Fitting a nanobody to the charged face of a TrmB domain

The site on the N-terminal domain of this TrmB transcription regulator from Halobacteria posed a problem of mixed chemistry. Its helices set acidic and basic side chains close together, with tyrosines among them. A binder had to replace the water around those groups with suitable partners, although a charge that suited one residue could repel its neighbor.

The target sequence was: MTGEADNRAREEAIEQLTELGLGLYAARTFVGLTVLSRGTAVEVSRTTDVPRTRVYDAVEELSEAGLVAIEESTPKRFTPVGGDEAADLLLERYESRVETLRAALSTVEGEHDRS

The starting nanobody sequence was: QVQLVETGGGLVQPGGSLKLSCAASGSSISTYGLGWYRQAPGKQRELVATMARRGLTFSEDSVKGRFTISRDNAKNTVYLQMNSLKPEDTAVYYCNAADPDDPDVEYWGQGTQVTVSS

A model of the two together, with the target as the first chain:
């Protein structure tokens, strides 16, 4: 399947994932895994522009975000969470980052007031 | 700019062990994905083991259980512990550091020779 609508959806997902704070290779890897449903580093590199050697860093980032499960088979296999769950997890993480920002900006504003 | 220098290679008998070191300078290794690669004469360079930026490790099947990648951030050094060495492990071993967020940022060492022979 090579439909233009499918390619546009992949590109849009990658763009939104990077805007939500994922590294470029992590975003590409997650979308590639979503297409595969379950894949190895080799399969990810064949489906995406991510070099096989960079897939492991991408998977580490994704796993820490709760977006991917790592199976210790030989070869290792990676399973992404579903799209709705990914959206929920990323929203929660983004909200947490905004709260951290809010606290930090309050401190910075306090520095100005203490002239 | 990161410079990587491998040491610890040498001649070893089958079944023996070696520990390779890769000293980094110019920037902290904690910000990079790290890897060890090897290249035997007449063959393509192949991945041996990687350590992702926050510590998740992977080893290729041919060395799994025998080779362990590790790092010491205080010494800015990455290591490869090689046990149960086989003649097939004979190669030049290269250290690699790559920024997982920037495709254009990748550094390689000059390599260290490991020879496993009777």
């Amino acid at each position: 399947m090579t439909g233009e609508a499918d390619n546009r959806a992949r590109e849009e997902a990658i763009e939104q994932l990077t805007e939500l704070g994922l590294g470029l290779y992590a975003a590409r890897t997650f979308v590639g895994l979503t297409v595969l449903s379950r894949g190895t580093a080799v399969e990810v590199s064949r489906t995406t522009d991510v070099p096989r050697t960079r897939v492991y860093d991408a998977v580490e980032e994704l796993s820490e975000a709760g977006l991917v499960a790592i199976e210790e088979s030989t070869p290792k296999r990676f399973t992404p969470v579903g799209g709705d769950e990914a959206a929920d997890l990323l929203l929660e993480r983004y909200e947490s980052r905004v709260e951290t920002l809010r606290a930090a900006l309050s401190t910075v504003e306090g520095e100005h007031d203490r002239s | 700019q990161v410079q990587l220098v491998e040491t610890g290679g040498g001649l070893v008998q089958p079944g023996g062990s070696l520990k390779l070191s890769c000293a980094a300078s110019g920037s902290s290794i904690s910000t990079y994905g790290l890897g060890w690669y090897r290249q035997a004469p007449g063959k393509q360079r192949e991945l041996v083991a990687t350590m992702a930026r926050r510590g998740l490790t992977f080893s290729e099947d041919s060395v799994k259980g025998r080779f362990t990648i590790s790092r010491d951030n205080a010494k800015n050094t990455v290591y490869l512990q090689m046990n149960s060495l086989k003649p097939e492990d004979t190669a030049v071993y290269y250290c690699n550091a790559a920024d997982p967020d920037d495709p254009d940022v990748e550094y390689w060492g000059q390599g260290t020779q490991v020879t496993v022979s009777s």

Numbering runs sequentially along each chain, without an antibody numbering scheme. All structures and outcomes here came from computational prediction, and real binding may differ.

At the start, the binder's CDR2 loop lay against the target's Y56, D57, E60 and E64, while CDR3 reached the target's Y25, R54 and D57. In the framework, binder E60 formed a salt bridge with target R52. Each mutant was made from, and compared with, the working design, meaning the best one so far.

The first mutant carried F58→D in CDR2, and the predicted outcome for binding was essentially no change. The phenylalanine had packed against the target's Y56, K76 and F78. Aspartate gave up F78, stayed against the other two and hydrogen-bonded to Y56. Polar bonding apparently made up for lost aromatic packing, and the starting sequence remained the working design.

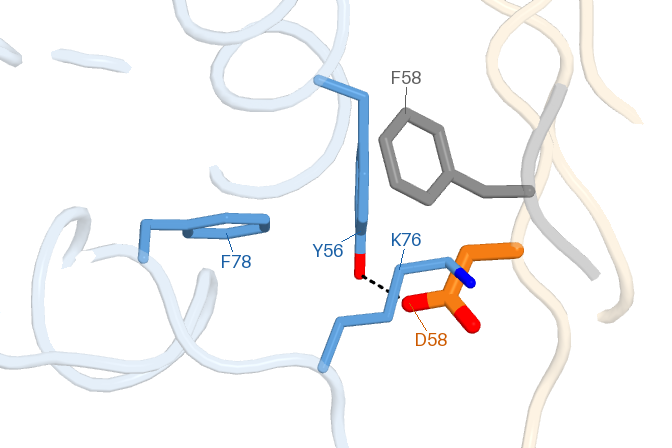
F58→D beside target Y56, K76 and F78, with the old side chain gray, the new one orange and target residues blue, as in every close-up. In every panel, a dashed line is a polar contact in that particular model; the text goes by what most predictions agree on, which may be fewer bonds.

A98→R in CDR3 was predicted to be highly favorable for binding. Alanine had simply rested against target R54. Arginine kept that contact and reached target D57 to form a salt bridge, which probably outweighed both the positive charge of target R54 nearby and the loss of packing between binder D61 and target T74. This mutant became the working design.

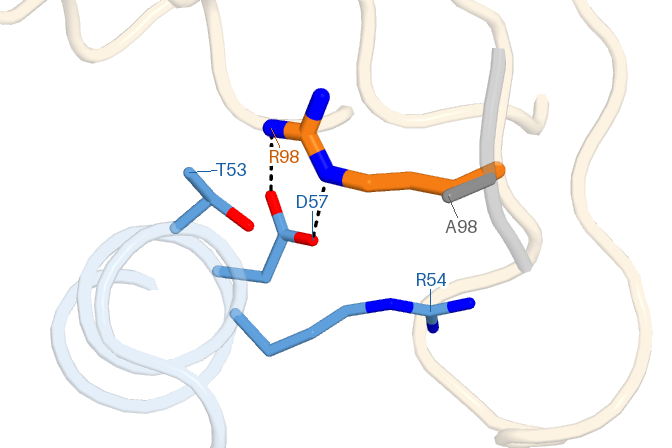
A98→R with target T53, R54 and D57.

With R53→I in CDR2, affinity was estimated to be far lower than that of the working design. The arginine had hydrogen-bonded to target E60 through its backbone. The mutant could not be placed reliably on the target, so there were no new contacts to interpret.

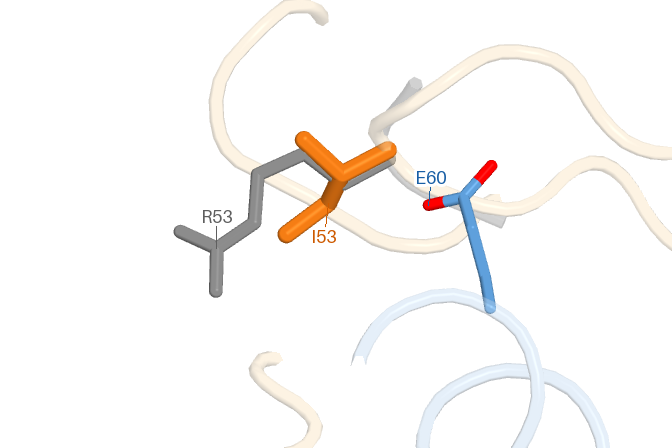
R53→I near target E60, with the mutant overlaid on the earlier design's pose.

It seemed from the model that R98→P left affinity much lower. No dependable complex emerged. Proline could not supply the salt bridge to target D57, and its ring may also have strained the backbone at the base of CDR3.

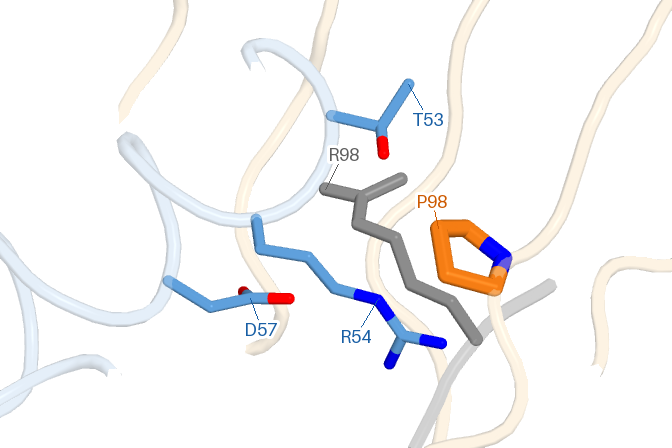
R98→P with target T53, R54 and D57.

The predicted effect of R54→D in the binder's CDR2 was much weaker binding. This arginine had packed on the target's E60 and E64, with a backbone hydrogen bond to the former and a salt bridge to the latter. The mutant's placement was uncertain, plausibly because aspartate would bring a negative charge to an already acidic patch.

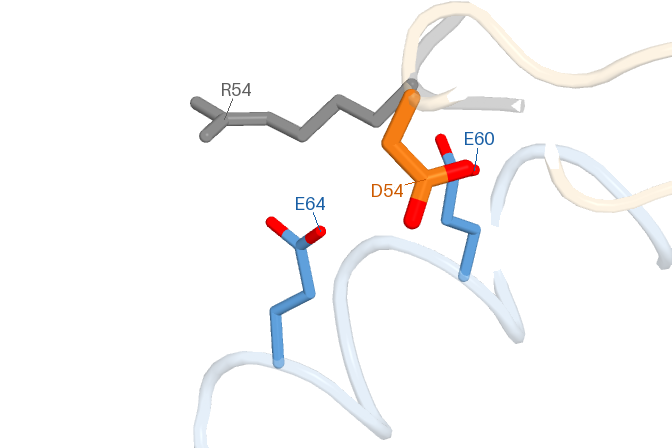
Binder R54→D near target E60 and E64, overlaid on the earlier design's pose.

Next came G55→N in CDR2, for which the computed outcome was about the same binding. Asparagine preserved glycine's backbone hydrogen bond to target E60 and added nothing new. The working design kept its glycine.

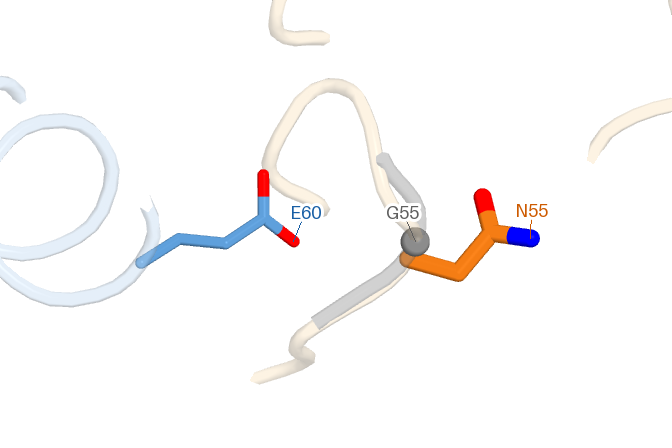
G55→N beside target E60.

R54→S in the binder was predicted to be strongly unfavorable, and again the model found no convincing complex. Serine is uncharged, so repulsion alone could not account for both results at this position. More likely, the interface depended on arginine's reach and its salt bridge to target E64.

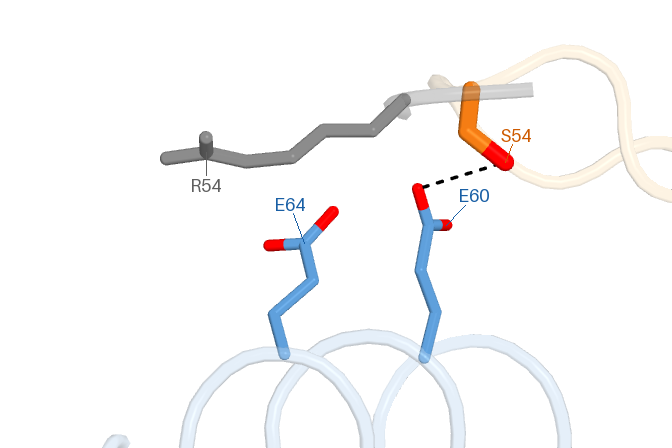
Binder R54→S with target E60 and E64.

The affinity of the T50→V mutant, altered at the start of CDR2, was estimated to be higher than that of the working design. Threonine had packed on target Y56, whereas valine packed on both Y56 and T53, and binder K64 also came against target T74. Valine has nearly threonine's shape, with a methyl in place of the hydroxyl, so the gain probably reflected a better nonpolar fit. V50 joined R98 in the working design.

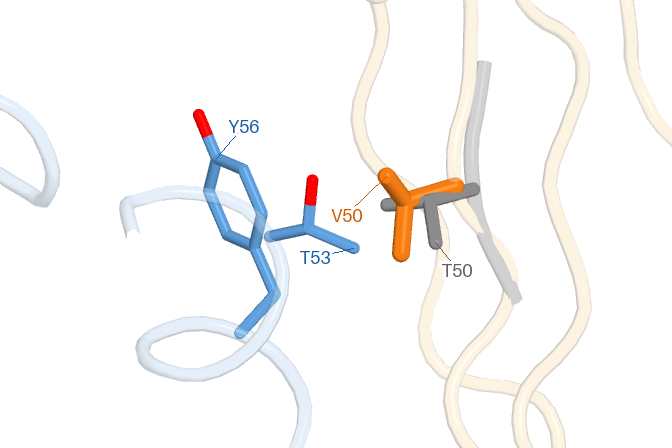
T50→V between target T53 and Y56.

R98→H appeared to leave the modelled affinity lower. Histidine packed on the target's R54 and D57, but offered D57 a hydrogen bond in place of the salt bridge and no longer touched T53. Binder L47 gained packing on target T53, while binder Y37 lost its hydrogen bond there and F58 withdrew from target K76 and F78. A shorter, mostly neutral side chain seemed only a partial replacement.

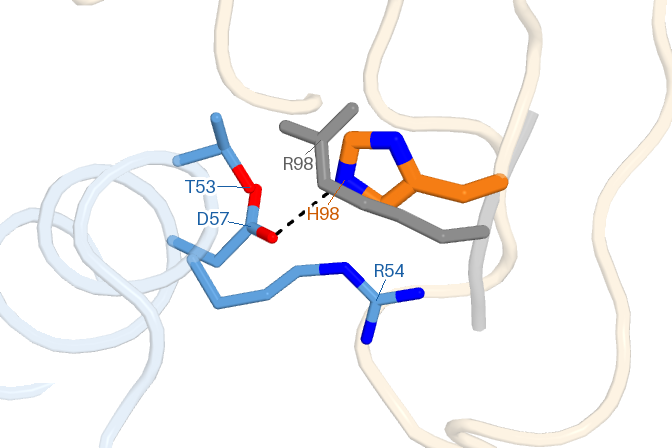
R98→H with target T53, R54 and D57.

The expected effect of R98→S was that binding became much weaker. Serine only grazed target R54 and had no contact with D57. New packing of binder Y37 and L47 on target T53, and of binder A52 on D57, did not compensate. Position 98 appeared to need enough length to engage that aspartate.

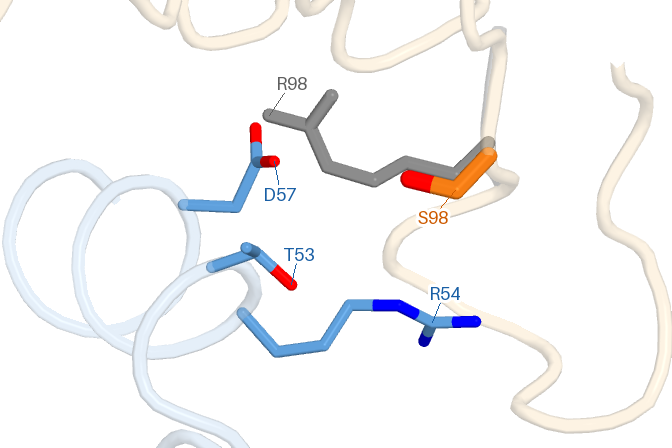
R98→S with target T53, R54 and D57.

Two substitutions were then made together, V50→Y/R98→Y, and the predicted outcome was a decline. Y50 kept its packing on target Y56 and traded T53 for a hydrogen bond and packing with D57. Y98 lay against the target's R54 and D57 without a salt bridge, and binder D99 lost its backbone hydrogen bond to target R54. The missing salt bridge fitted earlier results, but the two tyrosines could not be judged separately.

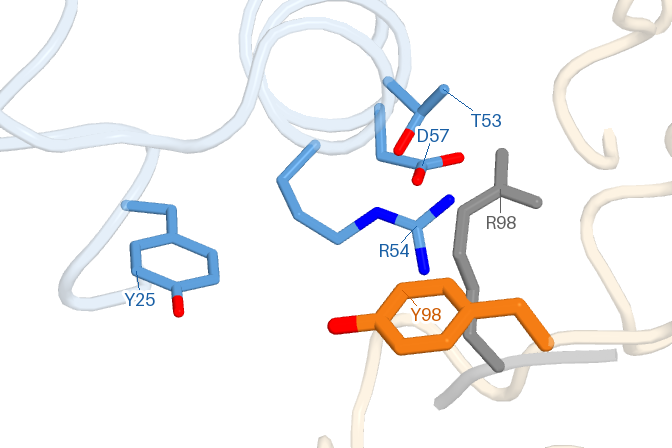
R98→Y, from the double mutant, with target Y25, T53, R54 and D57.

F58→W/P103→E, spanning CDR2 and CDR3, was computed to be unfavorable for binding. Tryptophan kept phenylalanine's contacts and added target V59. Glutamate packed on target Y25, as proline had, and hydrogen-bonded to it, but the backbone bond from position 103 to target R54 disappeared, as did the bond from binder Y37 to target T53. Those losses may have outweighed the gains, though neither substitution could be singled out.

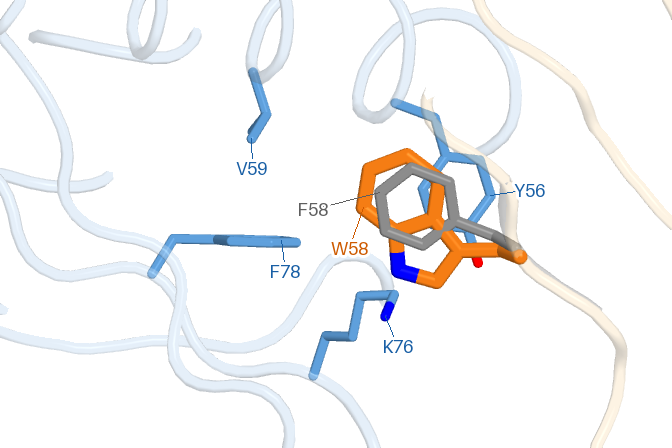
F58→W, from the double mutant, with target Y56, V59, K76 and F78.

The G55→I mutant's affinity was estimated to be far below that of the working design. Its backbone bond to target E60 survived, but its neighbors shifted: binder L56 gained the target's Y56, V59 and K76, while F58 lost K76 and F78. Glycine readily adopts backbone angles that asparagine can often match and branched isoleucine resists, so strain in the loop was a plausible cause.

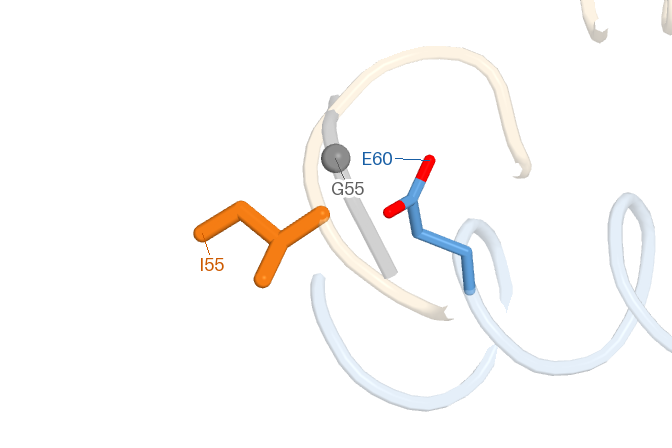
G55→I beside target E60.

R53→I, now tried with V50 present, seemed again to leave predicted affinity much lower. This time the complex could be read, and isoleucine retained the backbone bond to target E60. Binder K64 gained a hydrogen bond to target T74, and P103 lost its backbone bond to target R54. These changes hardly explained so large a drop, although arginine's charge may have helped near the acidic helix.

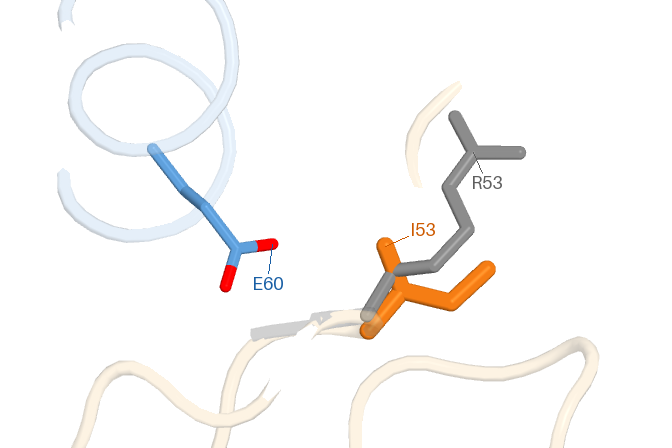
R53→I beside target E60.

The expected effect of F58→D/P103→Y was that binding became stronger. D58 gave up target F78 but stayed against Y56 and K76, hydrogen-bonding to Y56 and to the backbone of K76. Y103 kept proline's packing on target Y25 and its backbone bond to target R54, and added a hydrogen bond to the backbone of Y25. Binder L47 and L56 gained packing too, though Y37 lost its bond to target T53. F58→D alone had been neutral in the starting sequence, hinting that the tyrosine or the pairing mattered, but P103→Y was never tried alone. Both entered the working design.

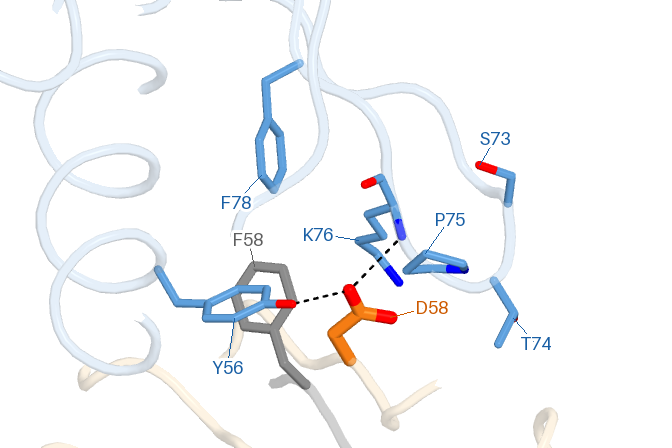
F58→D, from the double mutant, with target Y56, S73, T74, P75, K76 and F78.

Another mutant combined G55→L/D99→S, and the modelled outcome was a steep decline. Binder G55 and D99 had made backbone hydrogen bonds to target E60 and R54, respectively, and the mutant had no trustworthy placement. Leucine may have disturbed CDR2 as isoleucine seemed to, but the CDR3 substitution could also have contributed.

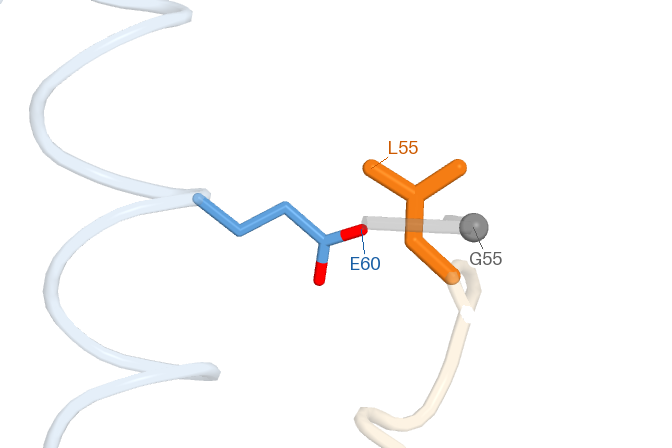
G55→L, from the double mutant, near target E60.

Y103→R was predicted to be unfavorable for binding. Arginine hydrogen-bonded to target Y25, packed on P51, and engaged D49 through a salt bridge and a bond to its backbone. However, the packing on Y25 and the backbone bond to target R54 were gone. Binder A52 and R53 gained contacts with target D57, while L56 left target Y56 and V59. A new salt bridge apparently did not repay the loss of the existing fit.

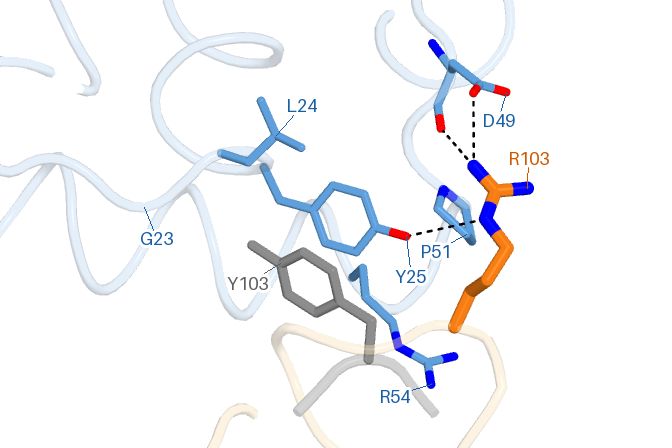
Y103→R with target G23, L24, Y25, D49, P51 and R54.

For G55→Y, affinity was estimated to be far lower than that of the working design. The model could not settle on a complex, leaving the fate of the backbone bond to target E60 unknown. The result agreed with the idea that this part of CDR2 had little tolerance for large hydrophobic side chains.

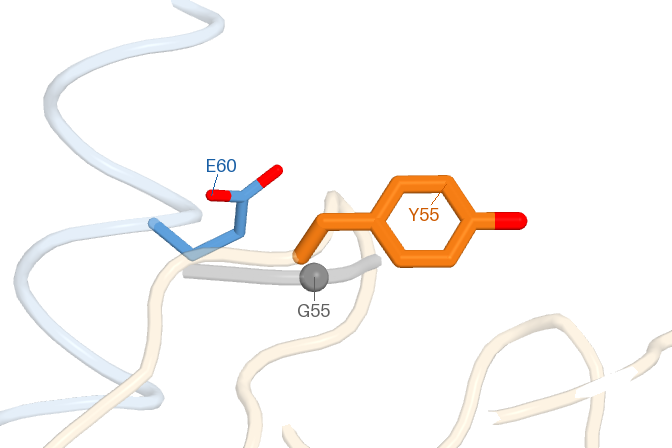
G55→Y near target E60.

The best design overall carried T50→V/F58→D/A98→R/P103→Y. It was predicted to bind far better than the starting nanobody, with a confidently modelled interface.

Its sequence was: QVQLVETGGGLVQPGGSLKLSCAASGSSISTYGLGWYRQAPGKQRELVAVMARRGLTDSEDSVKGRFTISRDNAKNTVYLQMNSLKPEDTAVYYCNARDPDDYDVEYWGQGTQVTVSS

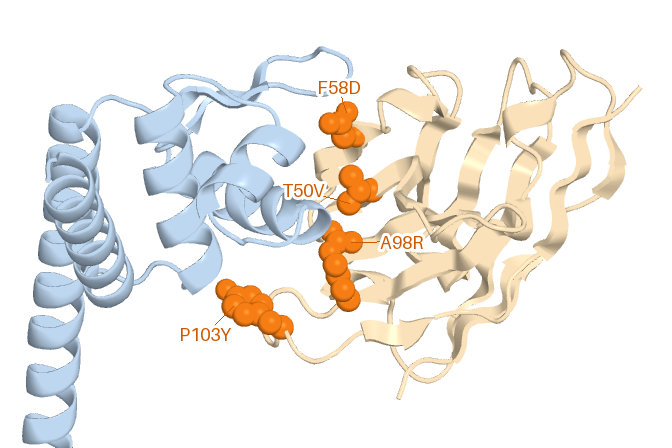
The whole final complex, with the target pale blue, the binder pale orange and the side chains that differ from the start as orange spheres.

The predictions favored a binder that met the target's acidic helix with long, positive side chains: R98 for target D57 and R54 for target E64. They also favored keeping binder R53, for less obvious reasons, and a CDR2 backbone from 53 to 56 that hydrogen-bonded to target E60, with glycine or asparagine at 55. Around this core, they preferred a compact nonpolar valine at 50 against target T53 and Y56, and tyrosine at 103 against target Y25, paired with aspartate at 58 beside target Y56 and K76. The choices to avoid, by these predictions, were short or uncharged replacements for the three arginines, an acid at binder position 54, bulky hydrophobic residues at 55, and probably charged residues at 103 that gave up the backbone bond to target R54.